# Fitting an antibody Fv to a bacterial 4Fe-4S ferredoxin

A protein surface that mixes hydrophobic side chains, charges and exposed backbone poses a chemical problem: a binder must cover the nonpolar parts without leaving buried polar groups unpartnered. The target here, a bacterial 4Fe-4S ferredoxin, presented such a surface to an antibody Fv.

Target sequence: MTKQKPKGTRKKKCIVEINREWCKGCGICIAFCPKGALTGGDDDKACWSPENCICCGACELRCPDMAIEVKQE

Starting design: VH: EVKLVESGGGLVQPGGSLTLSCATSGFDLEYSLMYWVRQTPEKRLEWVAYIIGPENEIYYSDAVKGRFTISRDNAKNTLFLQMSRLKSEDTAVYYCARRFGFSSVYWGQGTSVTVSS VL: DVVMTQTPLSLPVSLGDQASISCRSSQSLDYYNRDGGLHWYLQKPGQSPKLLIYKLSRRASGVPDRFSGSGSGTDFTLKISRVEAEDLGVYFCSQLGPDLRETFGGGTKLEIK

Predicted structure:
């Protein structure tokens, strides 16, 4: 039975949190994510999938609404 | 564990060229947001350029646009700043920096560049 | 670009005093969100700058709670409730937003009277 592990490295994984009250669905983080780890939900607001995420932190910095926080665990 | 070591600074004449290097370890350079920031003799901090991977999005401050080139060699874990047509105003200590979100930024110790006759 | 202006340029204190450093931006930073794009660095003698406060009021890892940041719009303040010897150095405010082009204040040197 194979389980997905945090990115398979000795480094800690990350958590991407999206404040849905602040997010306005602009799509910038989705467009610039190099691994497609962010997608638009039914309300166009960003949804994060940990499977593809490389934990680069860029989405936090680019959000014009400051709605994204990337935390290392 | 994150390490950033700048090198390649020195004394150059106006109009000259110089290439700075930043040796990196402890993180994935290819996907990182990397900065060059300089500190003038008056101790002011000035952002110079950034590169963020993997698509190599690059941007320069107006003060250096057209004269400086930021690049990286991911296989050698090295960030570069190629400087040309140097002016006295470019005299500064140059730092490379790695940023992870808003909460984490690491600066090297810097390399000194002096542009003087 | 957003111009950041710090006052005072030099702030002499006695150990144990409260210290207050002002930073003003040429444009409102409320535009980005209430948490702001306003950050603070400390450069101790002989060292490179280190992040102290990010997003207006959040302390970076390892930063003691005697440091606090506040403000809104164009006016921001860093306070140190009880200055210790390890707090001496030059403090810089900065703004950093979605365009990734960080701009810095001119610095405030915290030094002993």
């Amino acid at each position: 039975m194979t389980k997905q592990k945090p990115k398979g490295t000795r480094k800690k994984k990350c958590i991407v949190e999206i404040n849905r009250e602040w997010c306005k669905g602009c799509g910038i983080c989705i467009a610039f994510c190099p691994k497609g780890a962010l997608t638009g939900g039914d309300d166009d607001k960003a949804c994060w999938s940990p499977e593809n995420c490389i934990c680069c932190g860029a989405c936090e910095l680019r959000c014009p609404d400051m709605a994204i926080e990337v935390k290392q665990e | 564990e994150v390490k950033l070591v700048e090198s390649g600074g020195g004394l150059v004449q106006p109009g000259g060229s110089l290439t700075l290097s930043c040796a990196t370890s402890g993180f994935d350079l290819e996907y990182s947001l990397m900065y060059w920031v300089r500190q003038t003799p008056e101790k002011r901090l000035e952002w110079v350029a950034y590169i963020i991977g993997p698509e190599n999005e690059i941007y320069y401050s107006d003060a250096v646009k057209g004269r400086f080139t930021i690049s990286r060699d991911n296989a050698k874990n090295t960030l570069f700043l190629q400087m040309s047509r140097l002016k006295s105003e470019d005299t500064a200590v140059y730092y490379c920096a790695r940023r992870f979100g808003f909460s984490s930024v690491y600066w090297g110790q810097g390399t000194s560049v002096t542009v003087s006759s | 670009d957003v111009v950041m202006t710090q006052t005072p340029l030099s702030l002499p204190v006695s150990l144990g005093d409260q210290a207050s450093i002002s930073c003003r931006s040429s444009q409102s930073l409320d535009y980005y969100n209430r948490d702001g794009g306003l950050h603070w660095y400390l450069q101790k003698p002989g060292q490179s700058p280190k992040l102290l406060i990010y997003k207006l009021s959040r302390r970076a890892s390892g930063v003691p709670d005697r440091f606090s940041g506040s403000g809104s719009g164009t006016d921001f303040t860093l306070k140190i409730s009880r200055v210790e010897a390890e707090d001496l150095g030059v403090y810089f405010c900065s703004q950093l937003g979605p365009d990734l082009r960080e701009t810095f204040g001119g610095g405030t040197k915290l030094e002993i009277k």

All structures were computed, and each effect came from comparing predicted interfaces rather than from measurement. Each round mutated the template, meaning the best design so far. Binder residues are marked HC (heavy chain) or LC (light chain), and unmarked residues belong to the target. Numbering is sequential along each chain.

## CDR-L1 and the heavy-chain aromatics

In round 1, carrying LC tyrosine 31 to aspartate and LC aspartate 35 to asparagine, the modelled complex appeared about as stable as the template, which was kept. Neither position held a steady target contact before or after, which may explain the indifference.

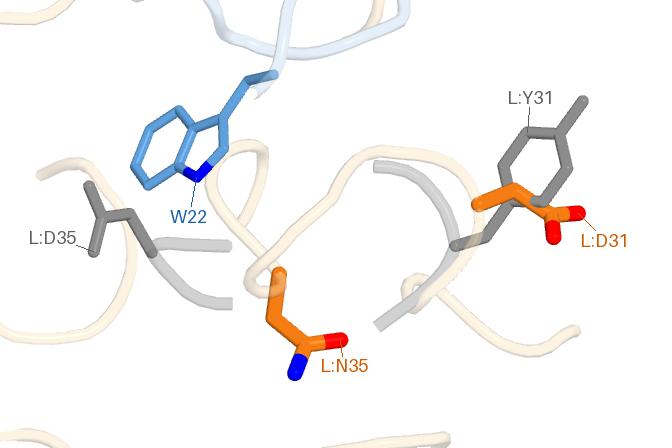
LC tyrosine 31 to aspartate and LC aspartate 35 to asparagine, with old side chains gray, new ones orange and target Trp22 blue. Throughout, dashed lines are the polar contacts of just the one model drawn; the description keeps to bonds found in a majority of the models.

In round 2, introducing HC tyrosine 31 to threonine and HC glycine 101 to tyrosine was predicted to leave binding about the same, and neither was retained. HC Thr31 still met Ile54 but gave up Pro34 and Lys35. HC Tyr101 packed against Gly57 and Val70, which HC Phe100 released, so the new ring seemed mainly to take over its neighbour's role.

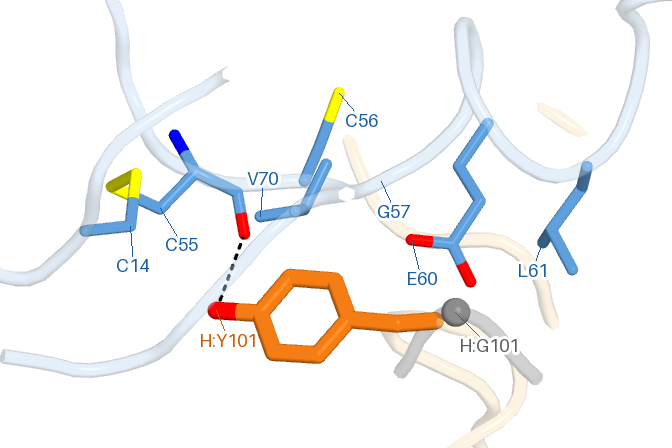
HC glycine 101 to tyrosine, with target Cys55, Gly57 and Val70.

In round 3, once HC phenylalanine 100 to tyrosine and HC phenylalanine 102 to glycine were made, the binder was expected to grip more loosely, and the template stood. HC Phe100 had covered Cys55 through Gly57, Val70 and Gln72, while HC Phe102 lay against Glu60, Leu61 and Met66. The variant could not be placed reliably, so the loss of a ring was only a plausible cause.

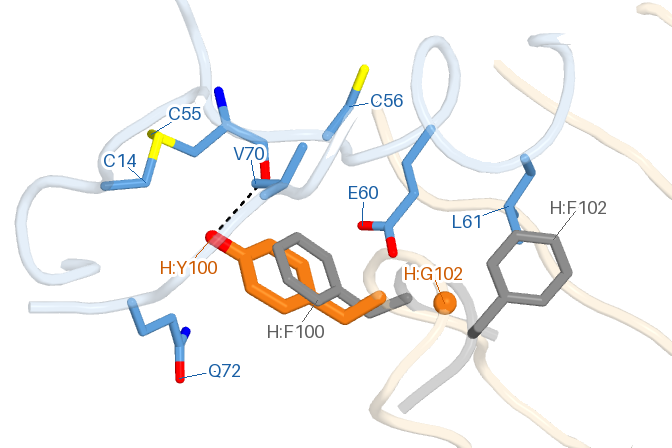
HC phenylalanine 100 to tyrosine and HC phenylalanine 102 to glycine, with target Cys55, Glu60, Leu61 and Val70.

In round 4, with LC tyrosines 31 and 32 both mutated to arginine, predicted affinity was far higher, and this variant became the template. The tyrosines had at most grazed the target. LC Arg31 now hydrogen-bonded to the backbone of Leu61 and Cys63 and lay along Pro64 and Met66, while LC Arg32 formed a salt bridge with Asp65. Arginine's length, charge and hydrogen-bond donors probably suited this stretch of carbonyls beside a carboxylate.

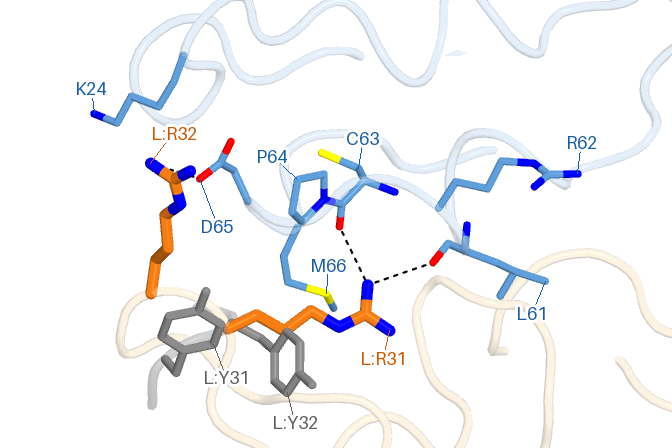
LC tyrosines 31 and 32 to arginine, with target Leu61 through Met66.

Round 5 concerned HC leucine 33 to valine and HC phenylalanine 100 to serine: predicted binding worsened, and both were dropped. HC Val33 met Ala58 and Leu61, and HC Ser100 hydrogen-bonded to Gln72 and the backbone of Cys55 and Cys56. These bonds may not have repaid the lost aromatic packing, although LC Pro98 and LC Leu100 also parted from Arg62.

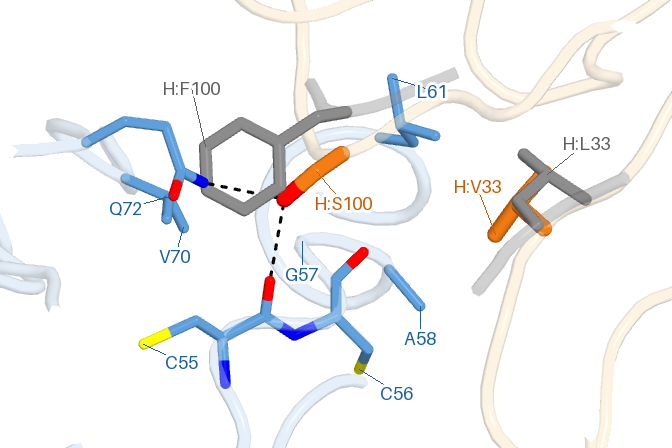
HC phenylalanine 100 to serine and HC leucine 33 to valine, with target Cys55, Cys56, Ala58 and Gln72.

In round 6, LC arginine 31 to threonine and LC arginine 32 to tyrosine were predicted to strongly disfavor complex formation, so the arginines stayed. LC Thr31 only brushed Pro64, and LC Tyr32 found no steady partner. The backbone hydrogen bonds and the Asp65 salt bridge disappeared, supporting the interpretation of round 4.

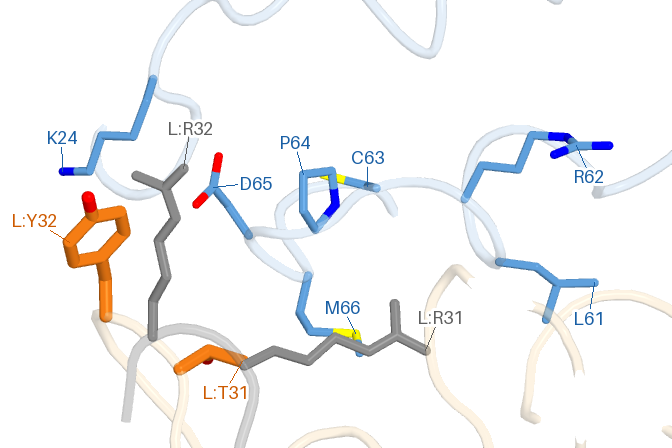
LC arginine 31 to threonine and LC arginine 32 to tyrosine, with target Leu61 through Met66.

## The surface around target Glu60, Met66 and Val70

In round 7, carrying HC glycine 101 to tryptophan and LC glycine 97 to serine, the modelled complex appeared more stable and became the template. The indole covered Gly57, Glu60 and Val70, where glycine had offered almost nothing. HC Phe100 withdrew from Cys55 through Gly57, and HC Arg98 gained a hydrogen bond to the Cys56 backbone. LC position 97 only grazed Leu61 either way, making tryptophan the likelier contributor, though it was not tested alone.

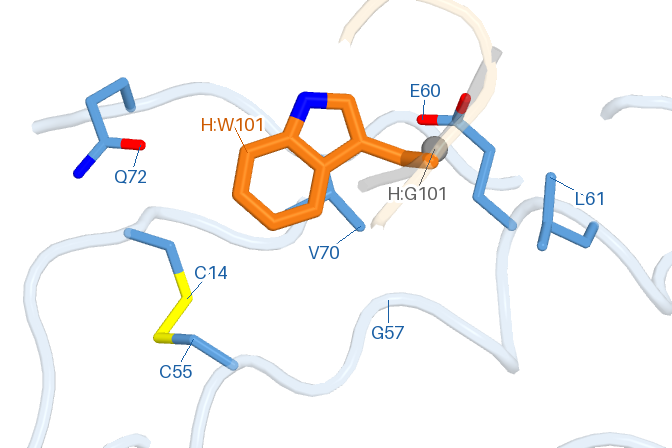
HC glycine 101 to tryptophan, with target Gly57, Glu60 and Val70.

In round 8, introducing LC asparagine 33 to tyrosine and LC serine 97 to glycine lowered predicted binding, and the template was kept. LC position 33 exchanged Trp22 for Met66, while LC position 97 remained marginal. Losing the Trp22 contact may have mattered, but so may the flexibility that glycine returned to CDR-L3.

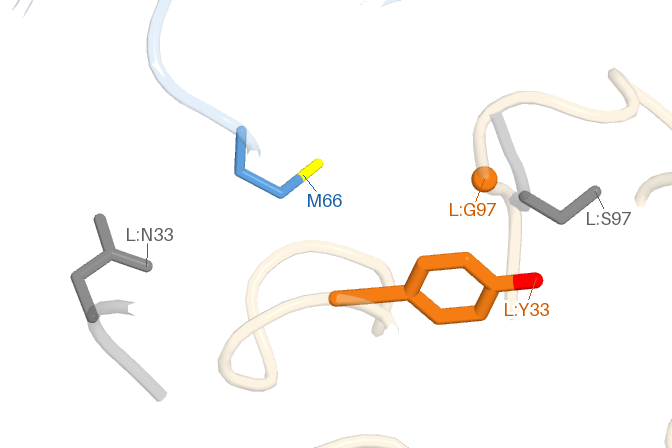
LC asparagine 33 to tyrosine and LC serine 97 to glycine, with target Met66 and the old binder overlaid on the new pose.

In round 9, once HC phenylalanine 102 to tryptophan and LC arginine 31 to leucine were made, the computed grip was far looser, and both were discarded. HC Trp102 preserved the phenylalanine's contacts, including the backbone hydrogen bond to Glu60. LC Leu31 lost the arginine's contact with Met66 along with its charge. This pointed toward the LC mutation without clearing the larger ring.

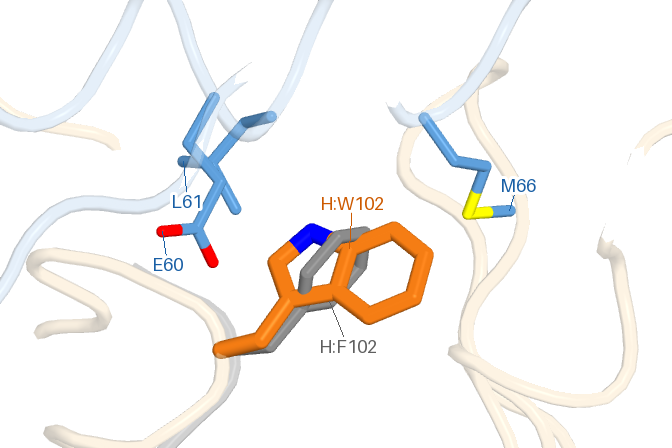
HC phenylalanine 102 to tryptophan, with target Glu60, Leu61 and Met66.

In round 10, with LC arginine 31 to aspartate and LC arginine 32 to tyrosine, predicted affinity was far lower than that of the template, which remained. The arginines had rested on Met66 and Asp65, respectively, and neither replacement made firm contact. A carboxylate near Asp65 could add repulsion, but aspartate had been tolerated in round 1, so losing the arginines was the simpler explanation.

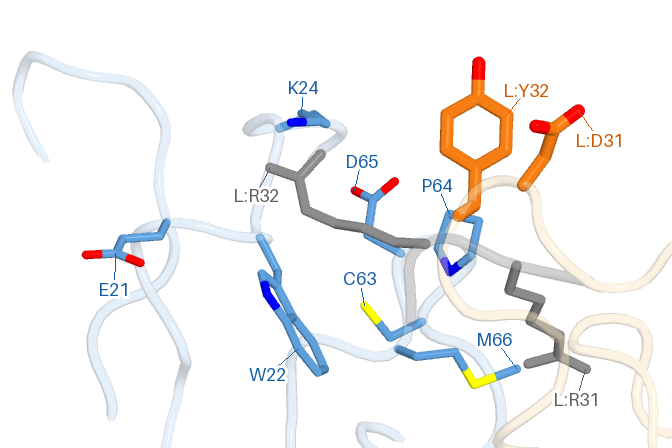
LC arginine 31 to aspartate and LC arginine 32 to tyrosine, with target Pro64, Asp65 and Met66.

Round 11 combined HC leucine 33 to isoleucine, HC arginine 99 to tyrosine and HC phenylalanine 102 to leucine: predicted binding worsened greatly, and none was kept. HC Tyr99 scarcely reached Leu61, against which the arginine had packed, and HC Leu102 fell short of Met66. New contacts from HC Ile33 to Ala58 and from LC Lys55 to Glu60, the latter a salt bridge, apparently did not compensate.

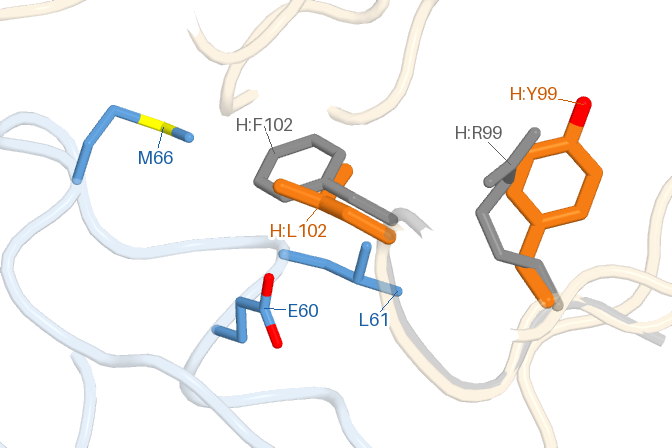
HC phenylalanine 102 to leucine and HC arginine 99 to tyrosine, with target Glu60, Leu61 and Met66.

In round 12, HC leucine 33 to isoleucine, HC tryptophan 101 to lysine and HC phenylalanine 102 to methionine were computed to strongly disfavor the complex and were rejected. HC Ile33 again met Ala58, and HC Met102 kept its predecessor's partners. HC Lys101 engaged Val70 but not Gly57 or Glu60, and HC Arg98 lost its bond to Cys56. Flexible chains may have been poor substitutes for broad, rigid rings.

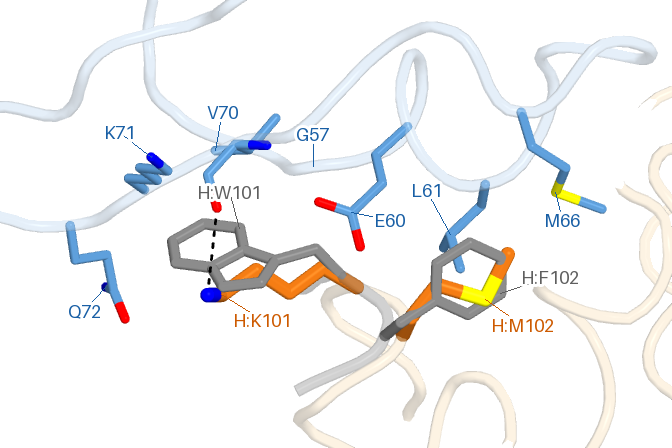
HC tryptophan 101 to lysine and HC phenylalanine 102 to methionine, with target Gly57, Glu60, Met66 and Val70.

## CDR-H3 and the surrounding loops

In round 13, carrying HC serine 103 to lysine and LC proline 98 to glutamine, the modelled complex appeared far less stable, leaving the template in place. HC Ser103 had skimmed Glu60, and LC Pro98 had leaned on Arg62. No dependable binding geometry emerged for the variant, so contacts could not explain the drop.

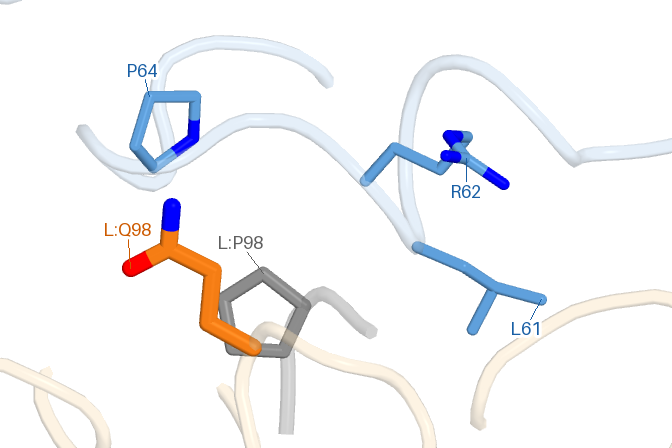
LC proline 98 to glutamine, with target Leu61, Arg62 and Pro64.

In round 14, introducing HC proline 54 to glutamate, HC glutamate 55 to glycine and LC aspartate 30 to leucine raised predicted binding, and all three entered the template. None of the new residues steadily touched the target, and the contact of HC Pro54 with Pro34 was lost. However, LC Arg31 recovered its round 4 interactions with Leu61, Cys63 and Pro64. The benefit was perhaps indirect, through loop positioning, and could not be assigned to one mutation.

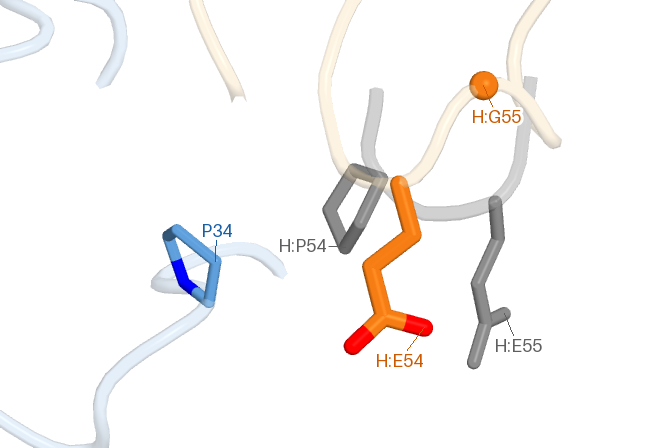
HC proline 54 to glutamate and HC glutamate 55 to glycine, with target Pro34.

In round 15, once HC arginine 98 to proline, HC tryptophan 101 to valine and HC phenylalanine 102 to leucine were made, the binder was expected to grip far more loosely, and the template was retained. HC Pro98 could not donate the hydrogen bond to Cys56. HC Val101 still touched Val70 but lost Glu60, Gln72 and the bond to the Val70 backbone, and HC Leu102 again missed Met66. The smaller side chains probably left too much of this surface uncovered.

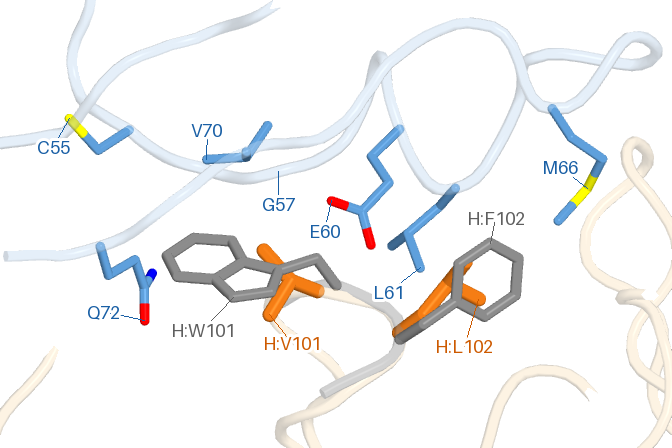
HC tryptophan 101 to valine and HC phenylalanine 102 to leucine, with target Glu60, Met66, Val70 and Gln72.

## The whole interface

The best design arose in round 14 and was predicted to bind far better than the start, with a confidently modelled interface. Its new residues were HC Glu54, HC Gly55, HC Trp101, LC Leu30, LC Arg31, LC Arg32 and LC Ser97.

Final design: VH: EVKLVESGGGLVQPGGSLTLSCATSGFDLEYSLMYWVRQTPEKRLEWVAYIIGEGNEIYYSDAVKGRFTISRDNAKNTLFLQMSRLKSEDTAVYYCARRFWFSSVYWGQGTSVTVSS VL: DVVMTQTPLSLPVSLGDQASISCRSSQSLLRRNRDGGLHWYLQKPGQSPKLLIYKLSRRASGVPDRFSGSGSGTDFTLKISRVEAEDLGVYFCSQLSPDLRETFGGGTKLEIK

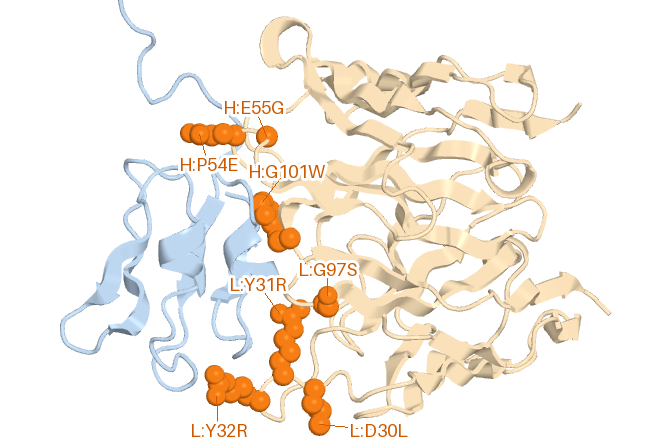
The final complex, with the target pale blue, the binder pale orange and side chains that differ from the start as orange spheres.

The predictions favored long, cationic hydrogen-bond donors in CDR-L1: LC Arg31 for the backbone of Leu61 and Cys63, and LC Arg32 for Asp65. In CDR-H3 they favored broad aromatics, with HC Trp101 over Glu60, Val70 and Gln72 and HC Phe102 over Glu60, Leu61 and Met66. Alongside these, HC Arg98 bonded to Cys56, HC Arg99 covered Leu61 and LC Pro98 met Arg62. Salt bridges from HC Glu57 to Arg62 and from LC Arg58 to Glu69 were present but never tested.

Because mutations came in groups, individual contributions remained uncertain. Still, every variant that replaced LC Arg31, HC Phe100, HC Trp101 or HC Phe102 had poorer predicted binding. The changes to avoid, according to the predictions, were removing the CDR-L1 arginine pair and trading the CDR-H3 rings for small or flexible side chains.